# Fitting a Minibinder to a Geothrix Hemerythrin Family Protein

A phenylalanine lies at the center of the binding site on this target, a hemerythrin family protein from Geothrix. Aliphatic side chains extend from its ring to form a nonpolar patch, bordered by acidic and basic residues. All structures and outcomes described here are computed predictions, and none has been measured.

Target sequence: MAFLSWHQRFSVGHAEIDQQHRRLFELVNHFDDVIQMGMPGELPHIVEDIISLGDAHFRFEEGVIQDTGFPRVAEHRKMHAELLDQIRVMQTRLMAGGHVSHKAVVRFLADWLTNHILREDMEYKPYLRT

Starting binder, 70 residues: SMTAKEAKAIIKALIKLLENSKDKNGNAQSLIDKLKQLDKEIEGEYATKDQADYLFILAAVTINFVRAAQ

Backbone model:
Amino acid sequence: MAFLSWHQRFSVGHAEIDQQHRRLFELVNHFDDVIQMGMPGELPHIVEDIISLGDAHFRFEEGVIQDTGFPRVAEHRKMHAELLDQIRVMQTRLMAGGHVSHKAVVRFLADWLTNHILREDMEYKPYLRT
Amino acid sequence: SMTAKEAKAIIKALIKLLENSKDKNGNAQSLIDKLKQLDKEIEGEYATKDQADYLFILAAVTINFVRAAQ
């Protein structure tokens, strides 16, 4: 069973945004799988992939919601930048070695992703036509 | 090992930092909610290793968030 499971409650009603959210879920699940397999040397690469996909996803999402007339796009962009900075803190700690709990990192990544979708992305859902 | 008192004191200080941040947006509130949840999870005389480890992560993220907001 996957660490994070996609549910319809995560849908913002936009097929491509939902697909990108699902891809981020898959990367967090991969992070957890690698921990369970005892292969921690791969974790910094997985975090880099999360940052890269997250950045591309945020740019795409911001473009979509800008076109809808959603009134808080600028605030949403700022929150996206803050979220990426939080993930970079995790990356820095993983690369430093030693004193980072991989279990704590995956808990943070899962909470980061699910909370943003359920709290902030849902605000623009009524502005999407599909 | 971290005592429950030490952990809860750190949690309280981090929440205060977030409440006093210039950027009291949904990201700040999410961190506050996670800190409150962790505070509630800590029972007995000591934080577990998992709880202490997660608190350390939340502290690092909170400090980074507050610094960036200045």

The binder's third helix sets Y54, I57, L58 and V61 against that phenylalanine, target F108. Its second helix runs past target R107, D111 and R119, while the start of that helix and the preceding loop meet target K78, M79 and E82. Each trial makes one or more substitutions in the best binder so far, called the template, and is judged against it.

## The rim of the site

Trial 1 makes N27->H near the start of helix 2. The asparagine rests against target M79 and L83 and hydrogen bonds to both the M79 backbone and target E82. Predicted affinity decreases sharply. Histidine keeps the backbone bond but loses the E82 bond and the L83 contact, suggesting that its ring cannot reproduce the fit of the smaller amide.

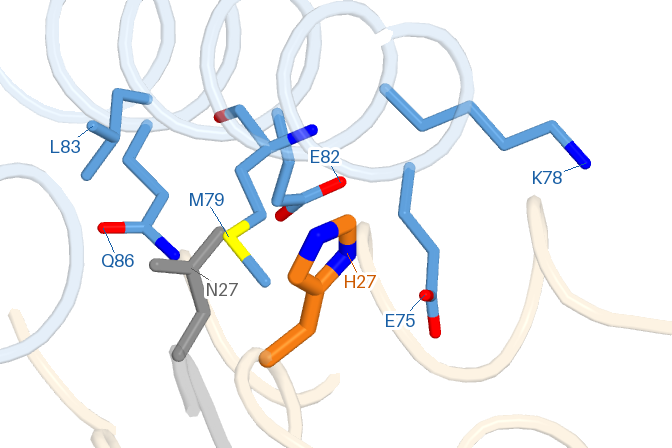
N27->H near target M79, E82 and L83, with the old side chain gray, the new one orange and target residues blue. The close-ups each come from a single predicted structure, whose polar contacts are dashed; only those that persist from model to model count as bonds in the text.

Trial 2 tests E41->D, shortening a helix 2 glutamate that forms a salt bridge with target R107. Predicted affinity is essentially unchanged, and the template stays. Aspartate makes no lasting contact with the target, so the bridge probably contributes little, as is common for exposed ion pairs.

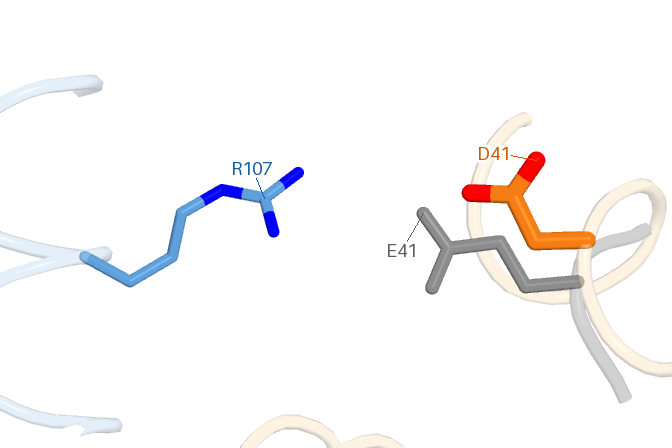
E41->D beside target R107.

In trial 3, D50->E lengthens a helix 3 residue that lies against target K103 and pairs with its charge. The result is a large decrease in predicted affinity. Glutamate finds no steady partner, although binder D53 gains a hydrogen bond to target S101. The longer acid may fit poorly here, but the contacts alone do not explain so large an effect.

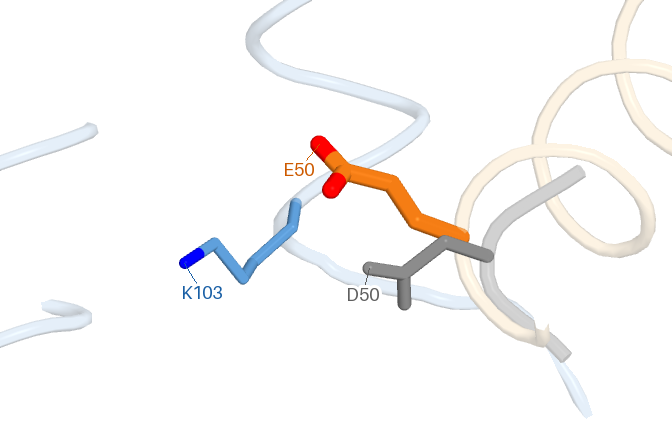
D50->E beside target K103.

Trial 4 applies N27->W to the asparagine that links target M79 and E82. Predicted affinity decreases steeply, and the binder cannot be placed reliably on the target. An indole may be too bulky for the space, though there are no dependable contacts to confirm this.

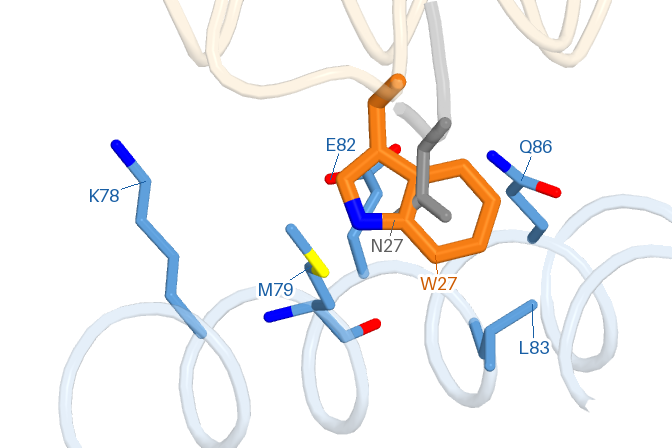
N27->W with target M79, E82, L83 and Q86.

Trial 5, G26->H, adds a side chain to helix 2 where glycine only grazes target M79 and E120. Predicted affinity holds level, and glycine is retained. Histidine makes fuller contact with both residues, so there appears to be room here but little reward for filling it.

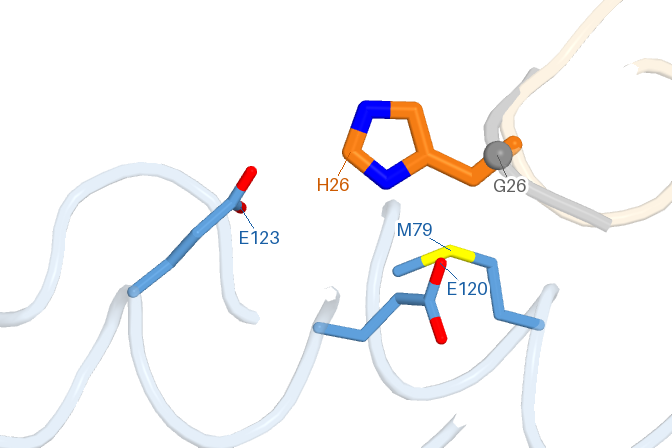
G26->H near target M79, E120 and E123.

Trial 6 combines N27->L with D53->G. The first substitution replaces the amide bonded to target M79 and E82, and the second removes a helix 3 side chain resting on target S101. Predicted affinity increases, and this variant becomes the template.

Leucine lies against target M79, E82 and L83, while glycine only brushes target S101 and A104. Binder I57 and V61 gain contacts with target V105 and V89, respectively, and binder D50 trades its salt bridge with target K103 for a hydrogen bond to S101. Helix 3 may be settling more closely, but this trial alone cannot divide the credit.

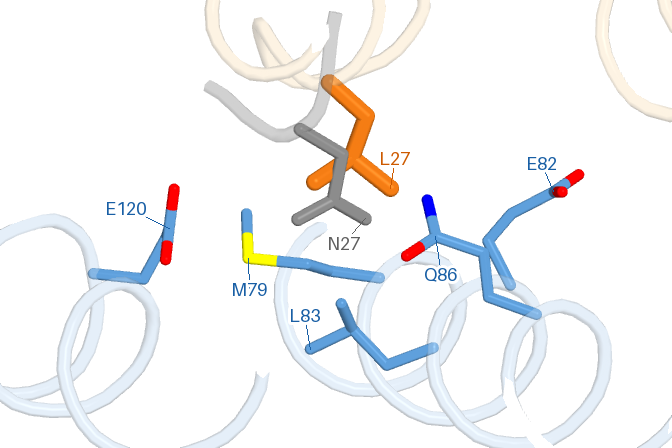
N27->L among target M79, E82 and L83.

## The central patch and its flanks

Trial 7 replaces acids with aromatics through D33->W, E41->W and D50->Y. On helix 2, D33 and E41 form salt bridges with target R119 and R107, while D50 on helix 3 touches target S101 and K103. Predicted affinity decreases greatly, and no trustworthy arrangement of the complex emerges. Added bulk and lost charge complementarity are both plausible causes, and no one substitution can be blamed.

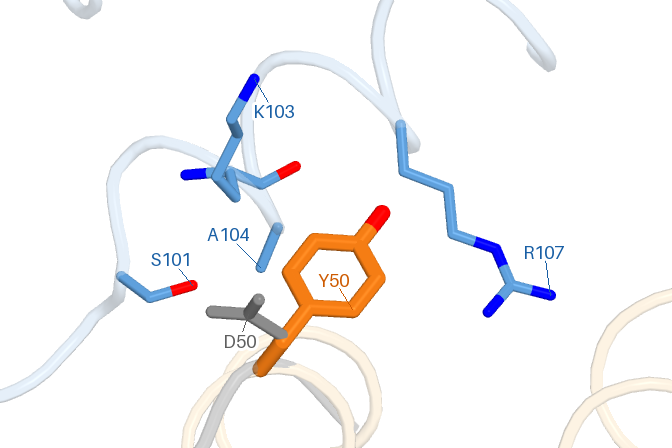
D50->Y near target S101, K103 and R107, with the variant laid onto the template's pose.

Trial 8 makes I57->S and V61->A in helix 3. I57 nestles among target M90, V100, A104, V105 and F108, and V61 meets target Q86, V89 and F108. There is a large decrease in predicted affinity, with no well-defined placement for the binder. Together, the smaller side chains probably leave the nonpolar patch poorly covered.

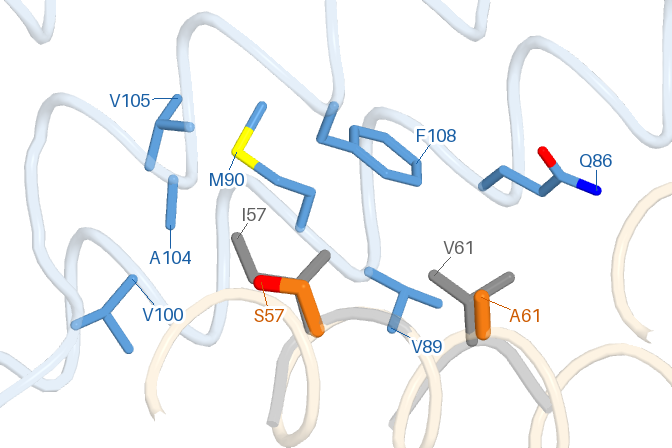
I57->S and V61->A facing target V89, M90 and F108, with the variant superimposed on the template's pose.

Trial 9 makes L27->N, exchanging the leucine against target M79, E82 and L83 for the original residue. Predicted affinity increases, and the substitution is carried forward. The hydrogen bonds to the M79 backbone and E82 return, binder D23 pairs with target K78, and binder F65 meets E82. An amide seems to suit this partly polar spot better than a hydrocarbon of similar size. The template now differs from the start only by D53->G, which points to that substitution as the source of the gain in trial 6.

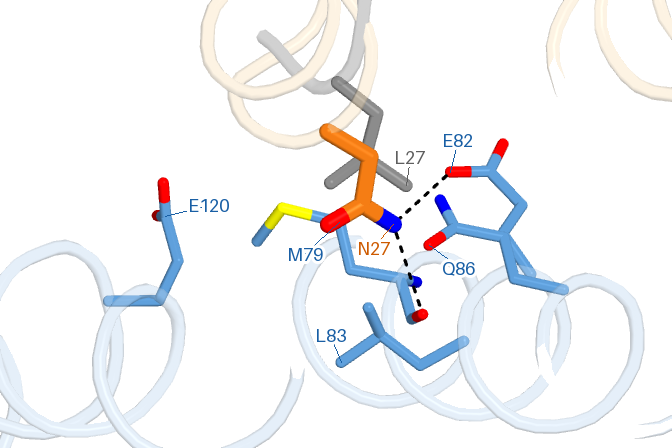
L27->N among target M79, E82 and L83.

Trial 10 brings together K34->R, G53->D and F56->G. K34 on helix 2 leans on target D111. On helix 3, G53 skims target S101 and A104, and F56 has only marginal contact with target R93. Predicted affinity increases, and all three substitutions enter the template.

Arginine stays against D111, and G56 remains at the fringe of R93. D53 contacts target V100 and S101 and hydrogen bonds to the S101 backbone. Elsewhere, binder Q29 reaches target R119, and binder K49 bonds to the backbone of target H99. Since removing D53 was favorable earlier, the gain plausibly comes from position 34, position 56 or both, although their effects cannot be separated.

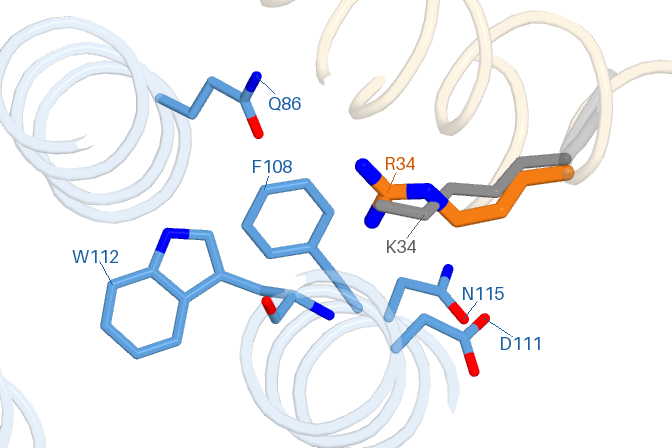
K34->R near target F108, D111 and N115.

Trial 11 rearranges charge with D23->N, G56->D and F65->R. Loop residue D23 pairs with target K78 but sits near the like charge of target E82. G56 scarcely reaches target R93, and F65 on helix 3 rests on E82. Predicted affinity stays about the same, so the template is kept. N23 hydrogen bonds to E82, while D56 and R65 form salt bridges with R93 and E82. These gains may merely offset the lost contacts and the cost of stripping water from charged groups.

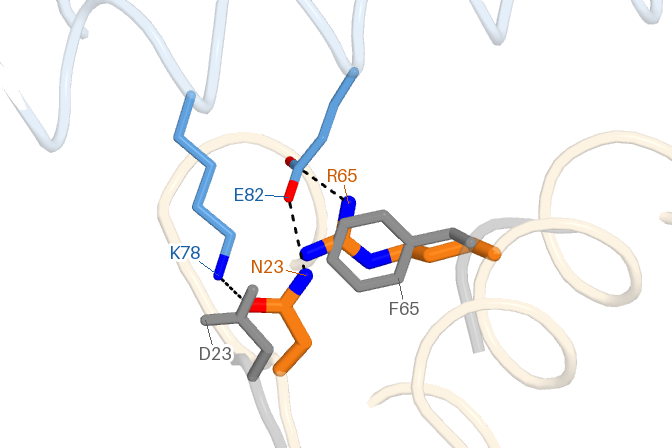
D23->N and F65->R beside target K78 and E82.

Trial 12 alters helix 2 with R34->M and Q37->E. The arginine contacts target D111, and the glutamine lightly touches target R107. Predicted affinity decreases markedly. M34 now lies on target A104 and F108, E37 bonds to the backbone of target S101, and binder S30 loses its hydrogen bond to target N115. The change of partners suggests that helix 2 has shifted to a less favorable position.

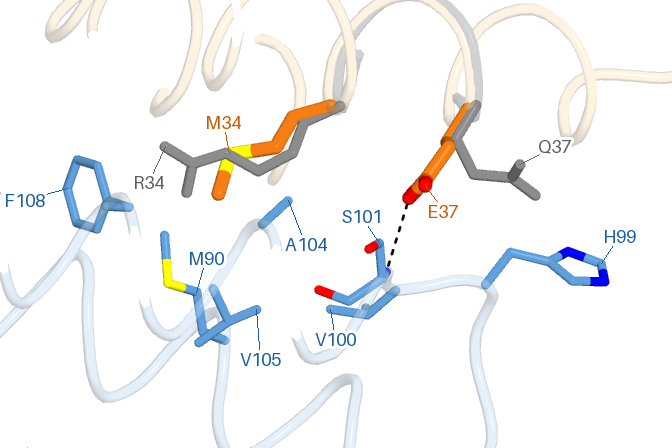
R34->M and Q37->E near target S101, A104 and F108, with the old binder laid onto the new pose.

Trial 13 introduces N27->M, D53->Q and A60->I. N27 bonds to target M79 and E82, D53 bonds to the backbone of target S101, and A60 on helix 3 just reaches target V89 and R93. A large decrease in predicted affinity follows. Methionine spreads over target M79, E82, L83 and Q86, glutamine touches S101, and isoleucine meets R93. However, the hydrogen bonds at positions 27 and 53 vanish, as do the loop's links from binder D23 and N25. The added packing apparently cannot replace this polar network.

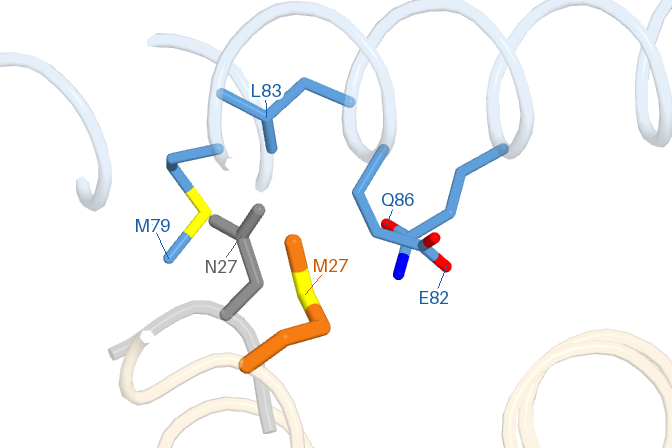
N27->M among target M79, E82, L83 and Q86.

Trial 14 changes helix 3 through K49->Q, Y54->W and I57->Q. K49 bonds to the backbone of target H99, Y54 lies against target R107 and F108 while bonding to target D111, and I57 occupies the nonpolar patch. Predicted affinity decreases sharply, and the binder docks differently. W54 sits by target R23, E26, L27 and H30, Q57 touches target D49, and binder Q49 has no stable partner. A polar residue at 57 and a larger ring at 54 probably spoil the original fit, though neither is tested alone.

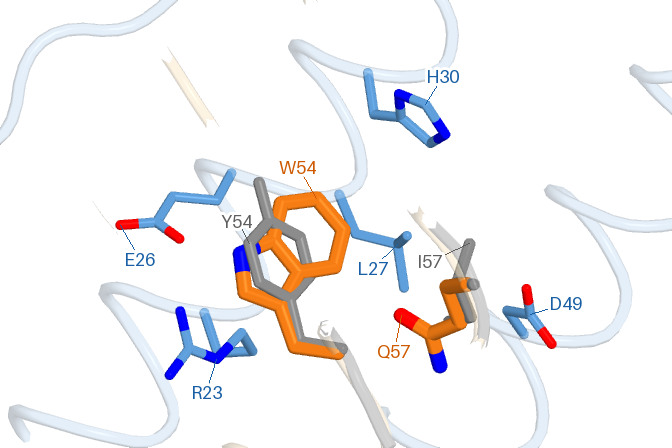
Y54->W and I57->Q near target E26, H30 and D49, with the old binder laid onto the new pose.

## Polar contacts along the edges

Trial 15 makes D50->I, replacing the aspartate that bonds to target S101 and rests against target K103. Predicted affinity shows no clear change, and aspartate stays. Isoleucine contacts K103 and target A104, perhaps making up for the lost bond with nonpolar packing. This template evidently needs no charge here, so the glutamate result in trial 3 is unlikely to reflect a lost salt bridge alone.

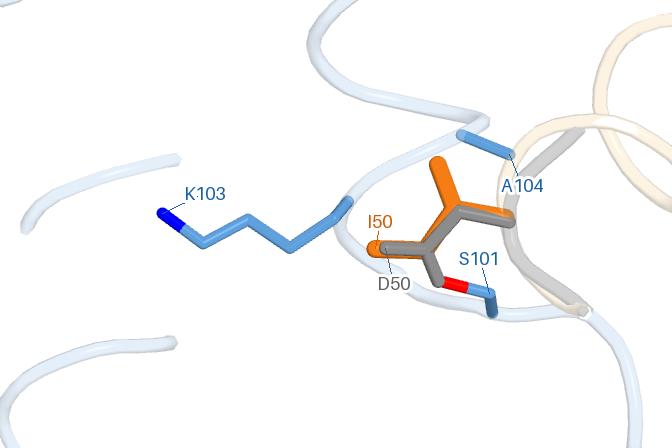
D50->I beside target S101, K103 and A104.

Trial 16 pairs R34->Y with D50->G, at residues touching target D111 and target S101 and K103, respectively. Predicted affinity decreases. Tyrosine lies along D111 and target N115 and bonds to the D111 backbone, while binder S30 switches its hydrogen bond from N115 to target R119. Glycine makes only faint contact. Either the rearrangement around the ring or the missing side chain at 50 could be responsible.

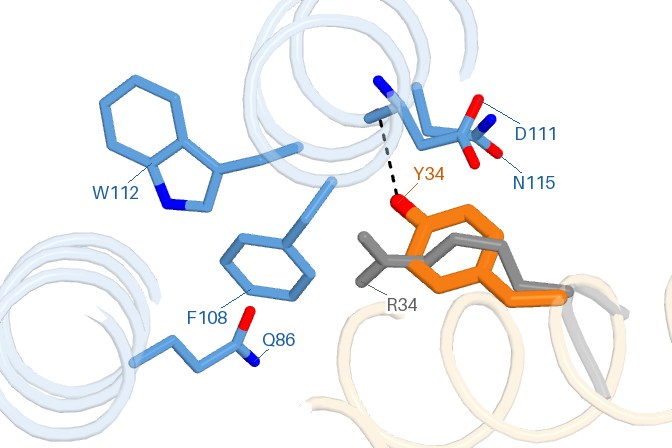
R34->Y near target D111, W112 and N115.

In trial 17, N25->I replaces a loop residue that touches target M79 and hydrogen bonds to target E82. Predicted affinity is about level, leaving the template in place. Isoleucine hardly engages the target, and binder D23, Q29 and S30 lose contacts. The binder's backbone appears to compensate, forming hydrogen bonds from K24 to target K78 and from G26 and N27 to E82.

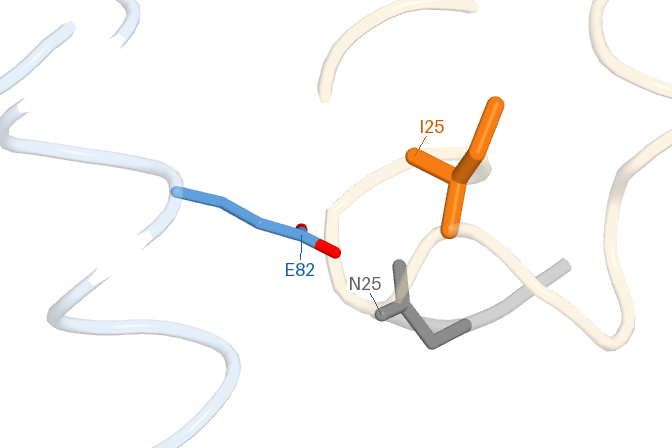
N25->I beside target E82, with the old binder laid onto the new pose.

Trial 18 tests D33->Y at the helix 2 salt bridge with target R119. Predicted affinity remains much the same, and the substitution is not adopted. Tyrosine merely brushes target N115, and binder Q29 also loses touch with R119. Like the bridge in trial 2, this one seems dispensable on its own.

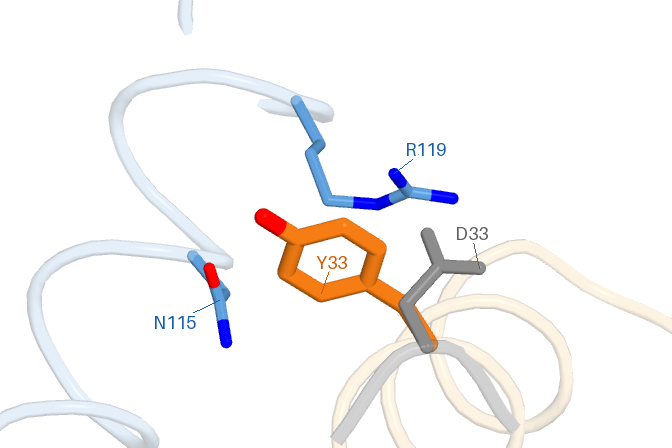
D33->Y near target N115 and R119.

## The interface as a whole

The best design is the template from trial 10. It differs from the start only by K34->R and F56->G, yet its predicted affinity is far higher, and its interface is modelled with confidence.

Final binder: SMTAKEAKAIIKALIKLLENSKDKNGNAQSLIDRLKQLDKEIEGEYATKDQADYLGILAAVTINFVRAAQ

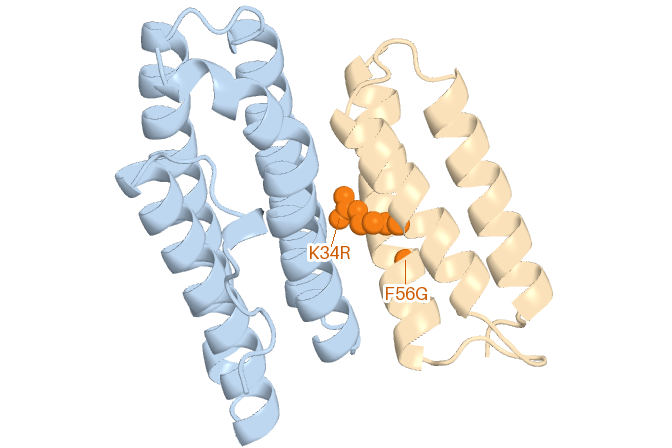
The final complex, with the target pale blue, the binder pale orange and the substitutions K34->R and F56->G marked by orange spheres.

The predictions favor a nonpolar helix face over target F108, built from binder Y54, I57, L58 and V61, with the tyrosine also bonding to target D111. Variants that make this face smaller or more polar fare badly, although each carries several substitutions. At binder position 27, the preference is for asparagine, whose compact amide bonds to both the target M79 backbone and E82. Leucine is less favorable there, and histidine and tryptophan are much less so.

Arginine at binder position 34 is favored in combination with glycine at 56. Position 53 does well with glycine, or with aspartate alongside that pair, and position 50 accepts aspartate or isoleucine, whereas glutamate is best avoided. Binder positions 25, 26, 33 and 41 each tolerate the single substitution tried, but replacing several rim acids with aromatics at once is strongly disfavored. Extra salt bridges at the rim bring no evident gain in predicted affinity, so the priority is to keep the central patch covered and the hydrogen bonds of binder N27 intact.